User: How can a small protein grip a surface where charged and greasy side chains sit side by side? The target is a helicase, and the binder is an 82-residue minibinder.

Target: MEHLAIDFKPHSYQKYAIDKVIDNEKYGLFLDMGLGKTVSTLTAFSELQLLDTKKMLVIAPKQVAKDTWVDEVDKWNHLNHLKVSLILGTPKERNDALNTEADIYVTNKENTKWLCDQYKKEWPFDMVVIDELSTFKSPKSQRFKSIKKKLPLINRFIGLTGTPSPNSLQDLWAQVYLIDRGERLESSFSRYRERYFKPTHQVSEHVFNWELRDGSEEKIYERIEDICLSMKAKDYLDMPDRVDTKQTVVLSEKERKVYEELEKTIF

Starting binder: SVAEIIAYFEARYGHRIDPRALDRIAELYDRGRWEELAAELLEAFRRGLRRRHRGLSDEEVEEEARDAADRAYRLLELLARR

Structure prediction before any mutation:
Amino acid sequence: MEHLAIDFKPHSYQKYAIDKVIDNEKYGLFLDMGLGKTVSTLTAFSELQLLDTKKMLVIAPKQVAKDTWVDEVDKWNHLNHLKVSLILGTPKERNDALNTEADIYVTNKENTKWLCDQYKKEWPFDMVVIDELSTFKSPKSQRFKSIKKKLPLINRFIGLTGTPSPNSLQDLWAQVYLIDRGERLESSFSRYRERYFKPTHQVSEHVFNWELRDGSEEKIYERIEDICLSMKAKDYLDMPDRVDTKQTVVLSEKERKVYEELEKTIF
Amino acid sequence: SVAEIIAYFEARYGHRIDPRALDRIAELYDRGRWEELAAELLEAFRRGLRRRHRGLSDEEVEEEARDAADRAYRLLELLARR
């Protein structure tokens, strides 16, 4: 299929997100659907390739892996030179895809354990992206455990989700753990839950429900605010007026323009 | 490298900067003259876009030059920290 790629003209919030991914080796883009997480991540990767980040692994839901990442690479003039290898299908097809020279390797979340098992002490991917990070919210799942074992070998990790706490803030622990290895929200889920929640329904020694302790939500967000960007359509309208850095005059003026463009985009 | 970073943004924004400006950028980078580097990047991209005259208004030239220069500067900062 032949079609013309287009020039990427990022919104101000996309420029901000791209900068966050570049500046932070381990980060979460917790942006609502439709805010351009994929193009922002790919754009950051294309710039990072100028440094030392040559190969990117994407783990995504199967349909997103097949369609969205390939389509996004092909859509944009500044990205369509990137080669994509799809690690999907039978074990032979997945091995062939791993052995194909590419910039971006994409697989589905169900292949996570298999992929990690291909590598013992080596890890060929400079950057790992988990698209829909909330599918890794269970600390007991095979996919969470497999990635956890590889964290010491992963230099750059970006988690993408619009719904980091779909049911409760208990869902947040595993996702944040993959970003910072337990630095912010405790080293175990049990400690996290005991610190920030209290039991509300218990039969014998079994607790069936947990409820946030007073003030815990604010404390949790304060502890993780330096490792994730949370941006909803409503948050555009509430973006702080002042972004003030004094590193350089040029950079300070650019940051004001980013805020002003975000305001224009929302309104 | 410095040259590779500049070439990336030249391609992305559809222009070419003066080779002598590239030499000055590389020298300022090597000497750690960051404020002068930021200013030279902006001026080099501004002049390169104007020279090409690809149907851009003066306002569009300024906007794209600032965007390219700021992004290039950020990557050069990161390169220096390695």

Advisor: It has to pair the charges while covering the hydrocarbon between them. The target offers acidic D19, D23, E47 and D52, basic K15, and nonpolar L50 and L51, which the binder meets mainly with helices 1 and 4. All structures and binding effects here are computed predictions, not measurements.

User: L to M at position 56: keep or toss, binding-wise?

Advisor: Either; predicted binding is about the same, so the starting design remains the running best. Neither side chain at this loop position makes lasting contact with the target. The binder shifts and its R82 loses a salt bridge to target D52, at no evident cost.

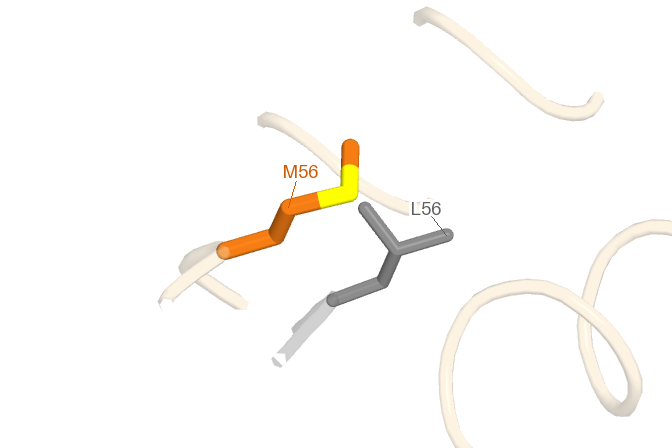
L to M at position 56, with the old side chain gray and the new one orange; target residues, blue in these close-ups, are too distant to appear. Throughout, dashed lines are the polar contacts of just the one model drawn; the text follows the consensus of the predictions, so the two can differ.

User: True or false: D to H at position 70 would outperform the running best.

Advisor: True, it is predicted to bind better, and it becomes the running best. On helix 4, D70 had no stable partner. With the binder repositioned, H70 hydrogen-bonds to target D19 and rests against target L262. Replacing an acid near another acid with a hydrogen-bond donor plausibly turns repulsion into attraction.

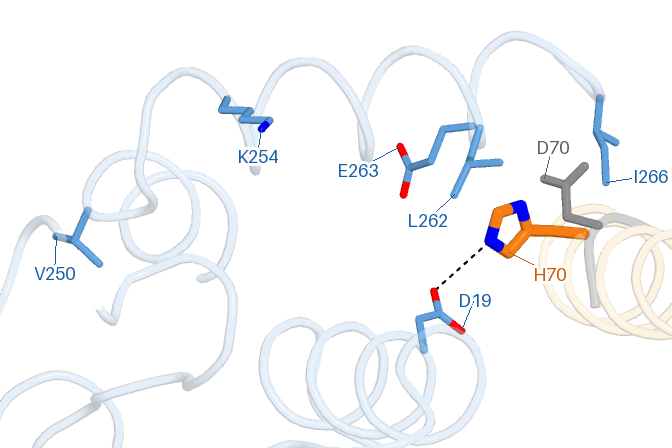
D to H at position 70, with target D19 and L262.

User: Does the design with I to R at position 5, R to Q at 71 and R to M at 74 hold on more tightly?

Advisor: Seemingly not; its predicted grip loosens greatly, and no reliable bound arrangement emerges. Binder I5 covered target L50, R71 formed salt bridges with target D19 and E47, and R74 paired with target D23. Putting charge against a leucine and removing it beside acids could both hurt, but the blame can't be divided.

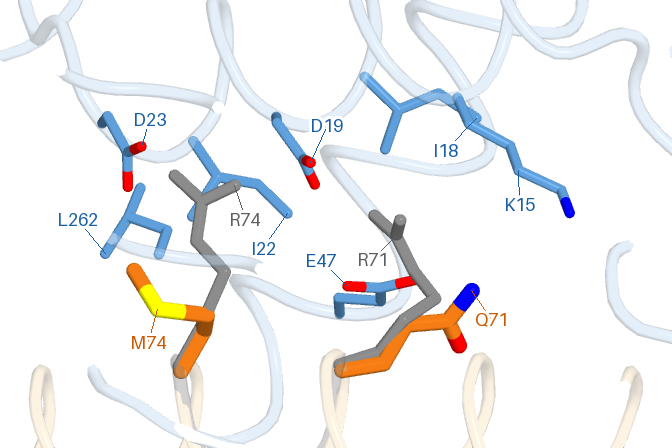
R to Q at position 71 and R to M at 74, overlaid on the earlier pose near target D19, D23 and E47.

User: Do Y to E at position 8, R to K at 66 and L to V at 79 improve binding?

Advisor: No, predicted binding is far worse. Binder Y8 hydrogen-bonded to target S46 and lay against S46, E47 and L50; E8 retains only L50. The binder moves, and its R12 loses the salt bridge to target E47. V79 still meets target L51, and position 66 stays unengaged. Losing the ring is a likely cause, though this design doesn't isolate it.

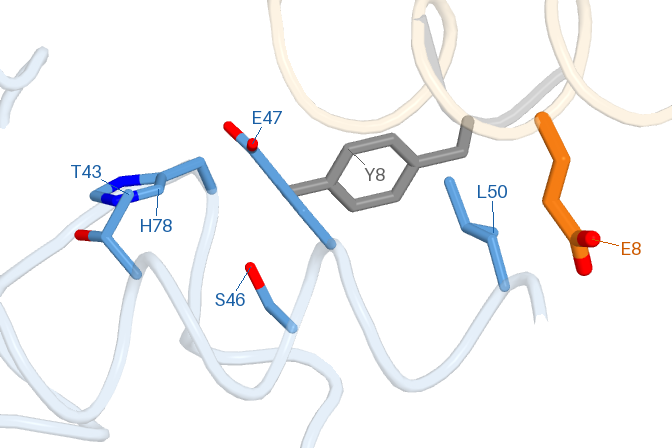
Y to E at position 8, with target S46, E47 and L50.

User: Would R to K at position 71 be preferred over the running best?

Advisor: No, the running best is predicted to bind better. Binder R71 touched target I18 and bridged D19 and E47, whereas K71 reaches only D19. New contacts with target F267 don't compensate. Arginine's broad guanidinium group can probably span the acids in a way that lysine's single amine cannot.

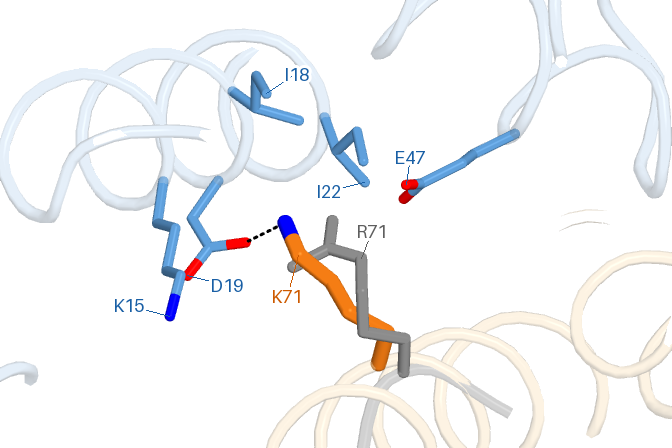
R to K at position 71, with target I18, D19 and E47.

User: Would swapping in F to Y at position 9, R to G at 12 and R to V at 82 improve our hit?

Advisor: No, it is a large predicted setback. Binder Y9 adds a hydrogen bond to target E47, but G12 gives up the salt bridge to E47 and the contact with target H78. V82 only grazes target D52, where arginine made a salt bridge. The lost charge pairs may outweigh the new bond, though the individual effects are unknown.

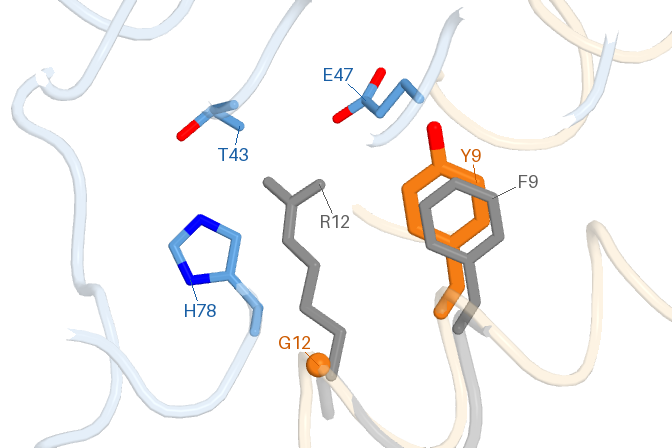
R to G at position 12 and F to Y at 9, with target E47 and H78.

User: L to K at position 75: keep or toss?

Advisor: Toss; predicted binding worsens sharply, with no dependable docking. Binder L75 lay against target E47, so lysine might look like a natural partner. But target I22, L50 and L51 are also nearby, and burying a charge among them is probably costly.

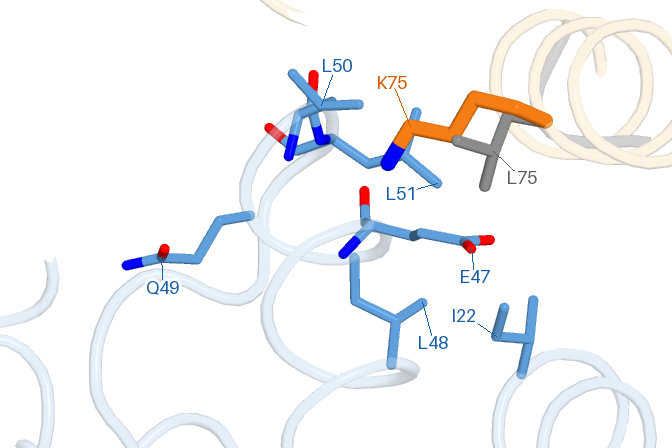
L to K at position 75, overlaid on the earlier pose near target I22, E47, L50 and L51.

User: True or false: H to V at position 15, A to E at 39 and E to D at 64 would together outperform the running best.

Advisor: True, the design is predicted to bind better, and all three mutations carry forward. None of the old residues engaged the target, nor do V15 and E39. D64 just brushes target K9, a favorable charge match, but so faint a contact doesn't explain the gain or single out a mutation.

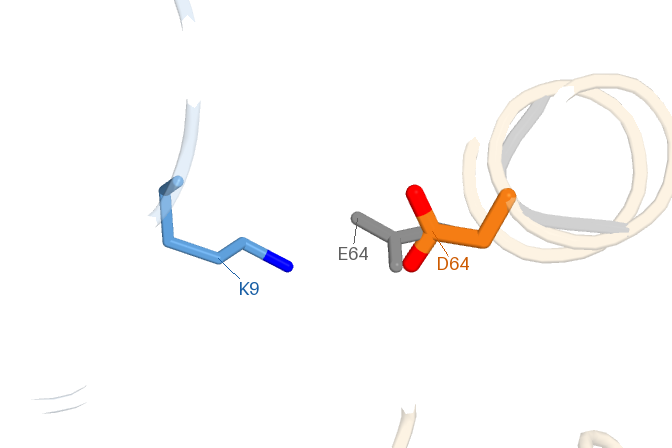
E to D at position 64, with the old binder overlaid on the new pose beside target K9.

User: Does the design with A to G at position 38 hold on more tightly?

Advisor: Seemingly not; its predicted grip stays similar, and the running best stands. The binder shifts, but neither residue on helix 3 settles against the target, so the methyl group appears dispensable.

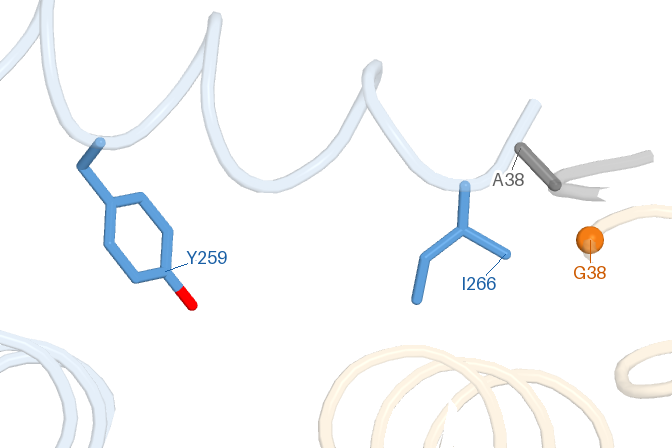
A to G at position 38, with target Y259 and I266.

User: Does E to D at position 39 improve binding?

Advisor: No, it's predicted to be roughly neutral, so E39 stays. The charge is preserved and neither acid has a consistent partner. Binder H70 gains packing against target D19 as the binder moves, without a clear benefit.

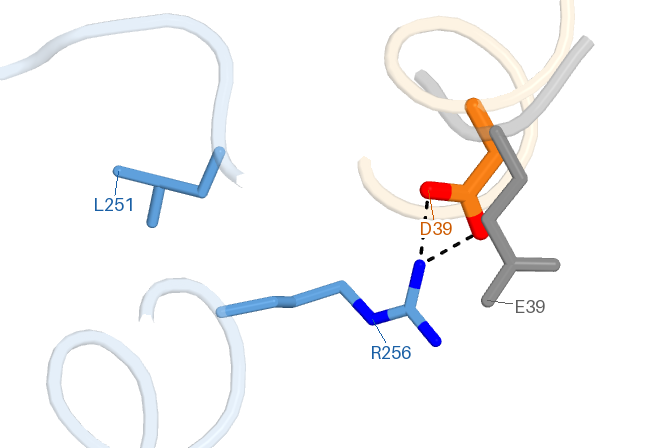
E to D at position 39, with target L251 and R256.

User: Would E to R at position 35 be preferred over the running best?

Advisor: No, the running best is expected to bind better. Binder E35 made no lasting contact, and R35 only skims target T265 and I266. Meanwhile, binder H70 loses its hydrogen bond to target D19, which may be the real cost.

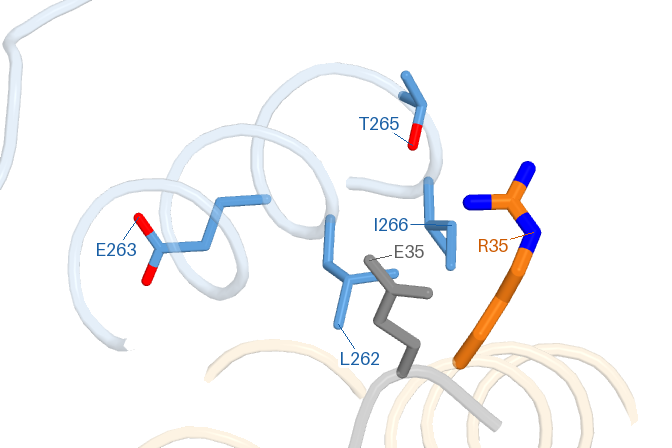
E to R at position 35, with target T265 and I266.

User: Would swapping in Y to R at position 8 improve our hit?

Advisor: No, it is a major predicted setback. Binder R8 hydrogen-bonds to the backbone of target S46 and touches L50, but lacks tyrosine's packing against S46 and E47. The binder also moves, separating its E63 from target K15. Glutamate lost the same packing earlier, suggesting that neither charge substitutes for the flat ring.

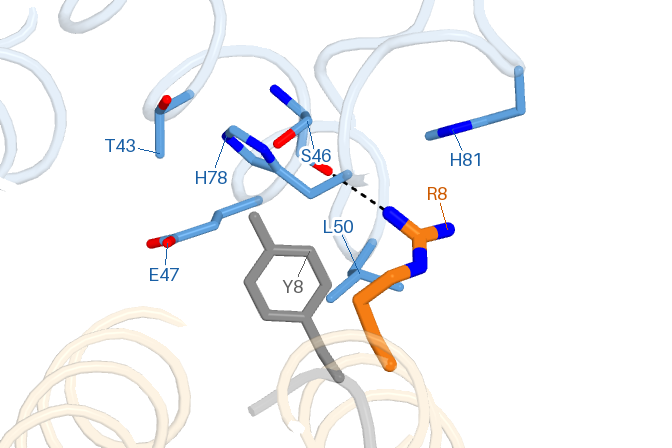
Y to R at position 8, with target S46, E47 and L50.

User: E to F at position 39, E to P at 59 and L to W at 78: keep or toss?

Advisor: Toss; predicted binding is much worse. Binder F39 gains contact with target I266, W78 meets target L51 as leucine did, and position 59 stays out of contact. However, the binder resettles and H70 loses its hydrogen bond to target D19. Added bulk or a proline distorting helix 4 could be responsible.

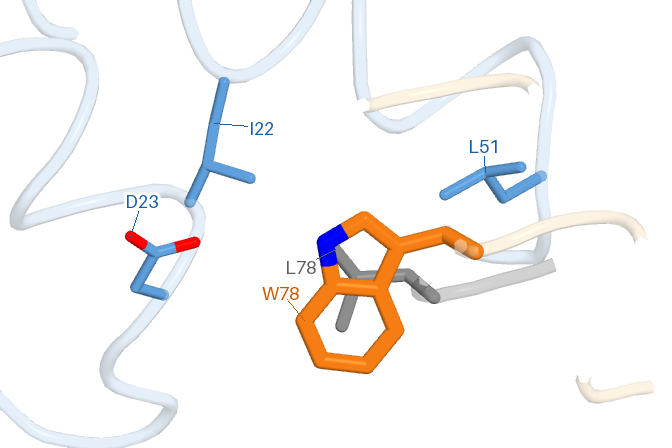
L to W at position 78, with target I22, D23 and L51.

User: True or false: D to Y at position 67 would outperform the running best.

Advisor: True, it is predicted to bind better and becomes the running best. Binder D67 touched target K15, while Y67 lies against both K15 and P10. Binder H70 also nestles against target D19. An acid seems the obvious partner for lysine, but an aromatic face can cover lysine's hydrocarbon stem and the proline ring, which probably explains the gain.

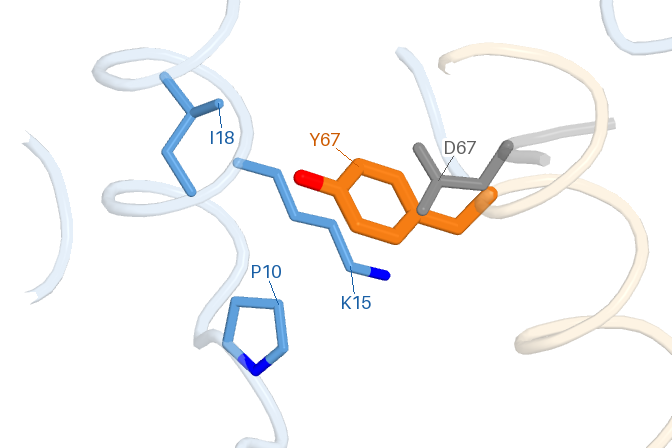
D to Y at position 67, with target P10, K15 and I18.

User: Does the design with H to Y at position 70, Y to V at 73 and R to W at 74 hold on more tightly?

Advisor: Seemingly not; its predicted grip is far looser. Binder Y70 keeps the hydrogen bond to target D19 but not the packing, and W74 touches target D23 without arginine's salt bridge. Position 73 stays unengaged, while binder F9 and R71 lose packing against target E47. Leaving D23 unpaired may matter, but no mutation is tested alone.

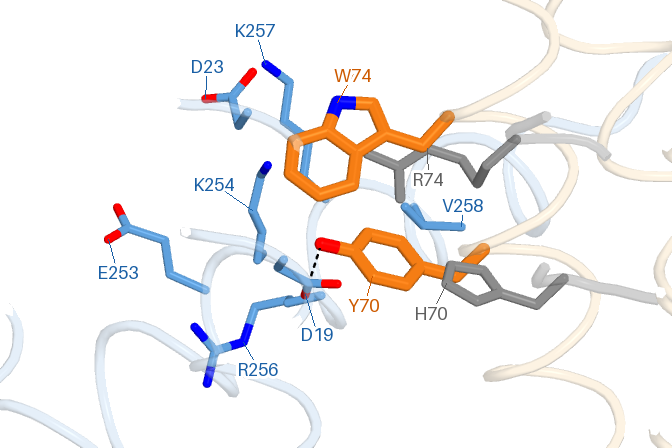
H to Y at position 70 and R to W at 74, with target D19 and D23.

User: Which design is best overall, and what does this target want?

Advisor: The best carries H to V at position 15, A to E at 39, E to D at 64, D to Y at 67 and D to H at 70. It is predicted to bind far better than the start, with a confidently modelled interface.

Final binder: SVAEIIAYFEARYGVRIDPRALDRIAELYDRGRWEELAEELLEAFRRGLRRRHRGLSDEEVEEDARYAAHRAYRLLELLARR

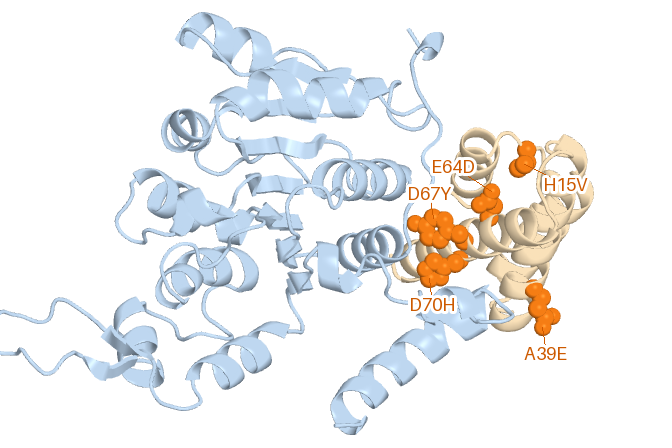
The final complex, with the target pale blue, the binder pale orange and the mutated side chains as orange spheres.

The predictions favor aromatic rings at binder position 8, against target S46, E47 and L50, and at 67, against target P10 and K15. They also favor histidine at 70 for target D19, arginine at 71 to span D19 and E47, and leucine at 75 beside E47.

Other pairings have less direct support. Binder R12, R74 and R82 meet target E47, D23 and D52, while binder E63 and D64 form salt bridges with target K15 and K9. Binder I5, F9, L78 and L79 supply nonpolar cover for target L50, E47 and L51.

The predictions argue against charged residues at binder positions 8 and 75, lysine at 71, arginine at 35, and combinations that strip away the interface arginines or disturb the hydrogen bond from binder H70 to target D19.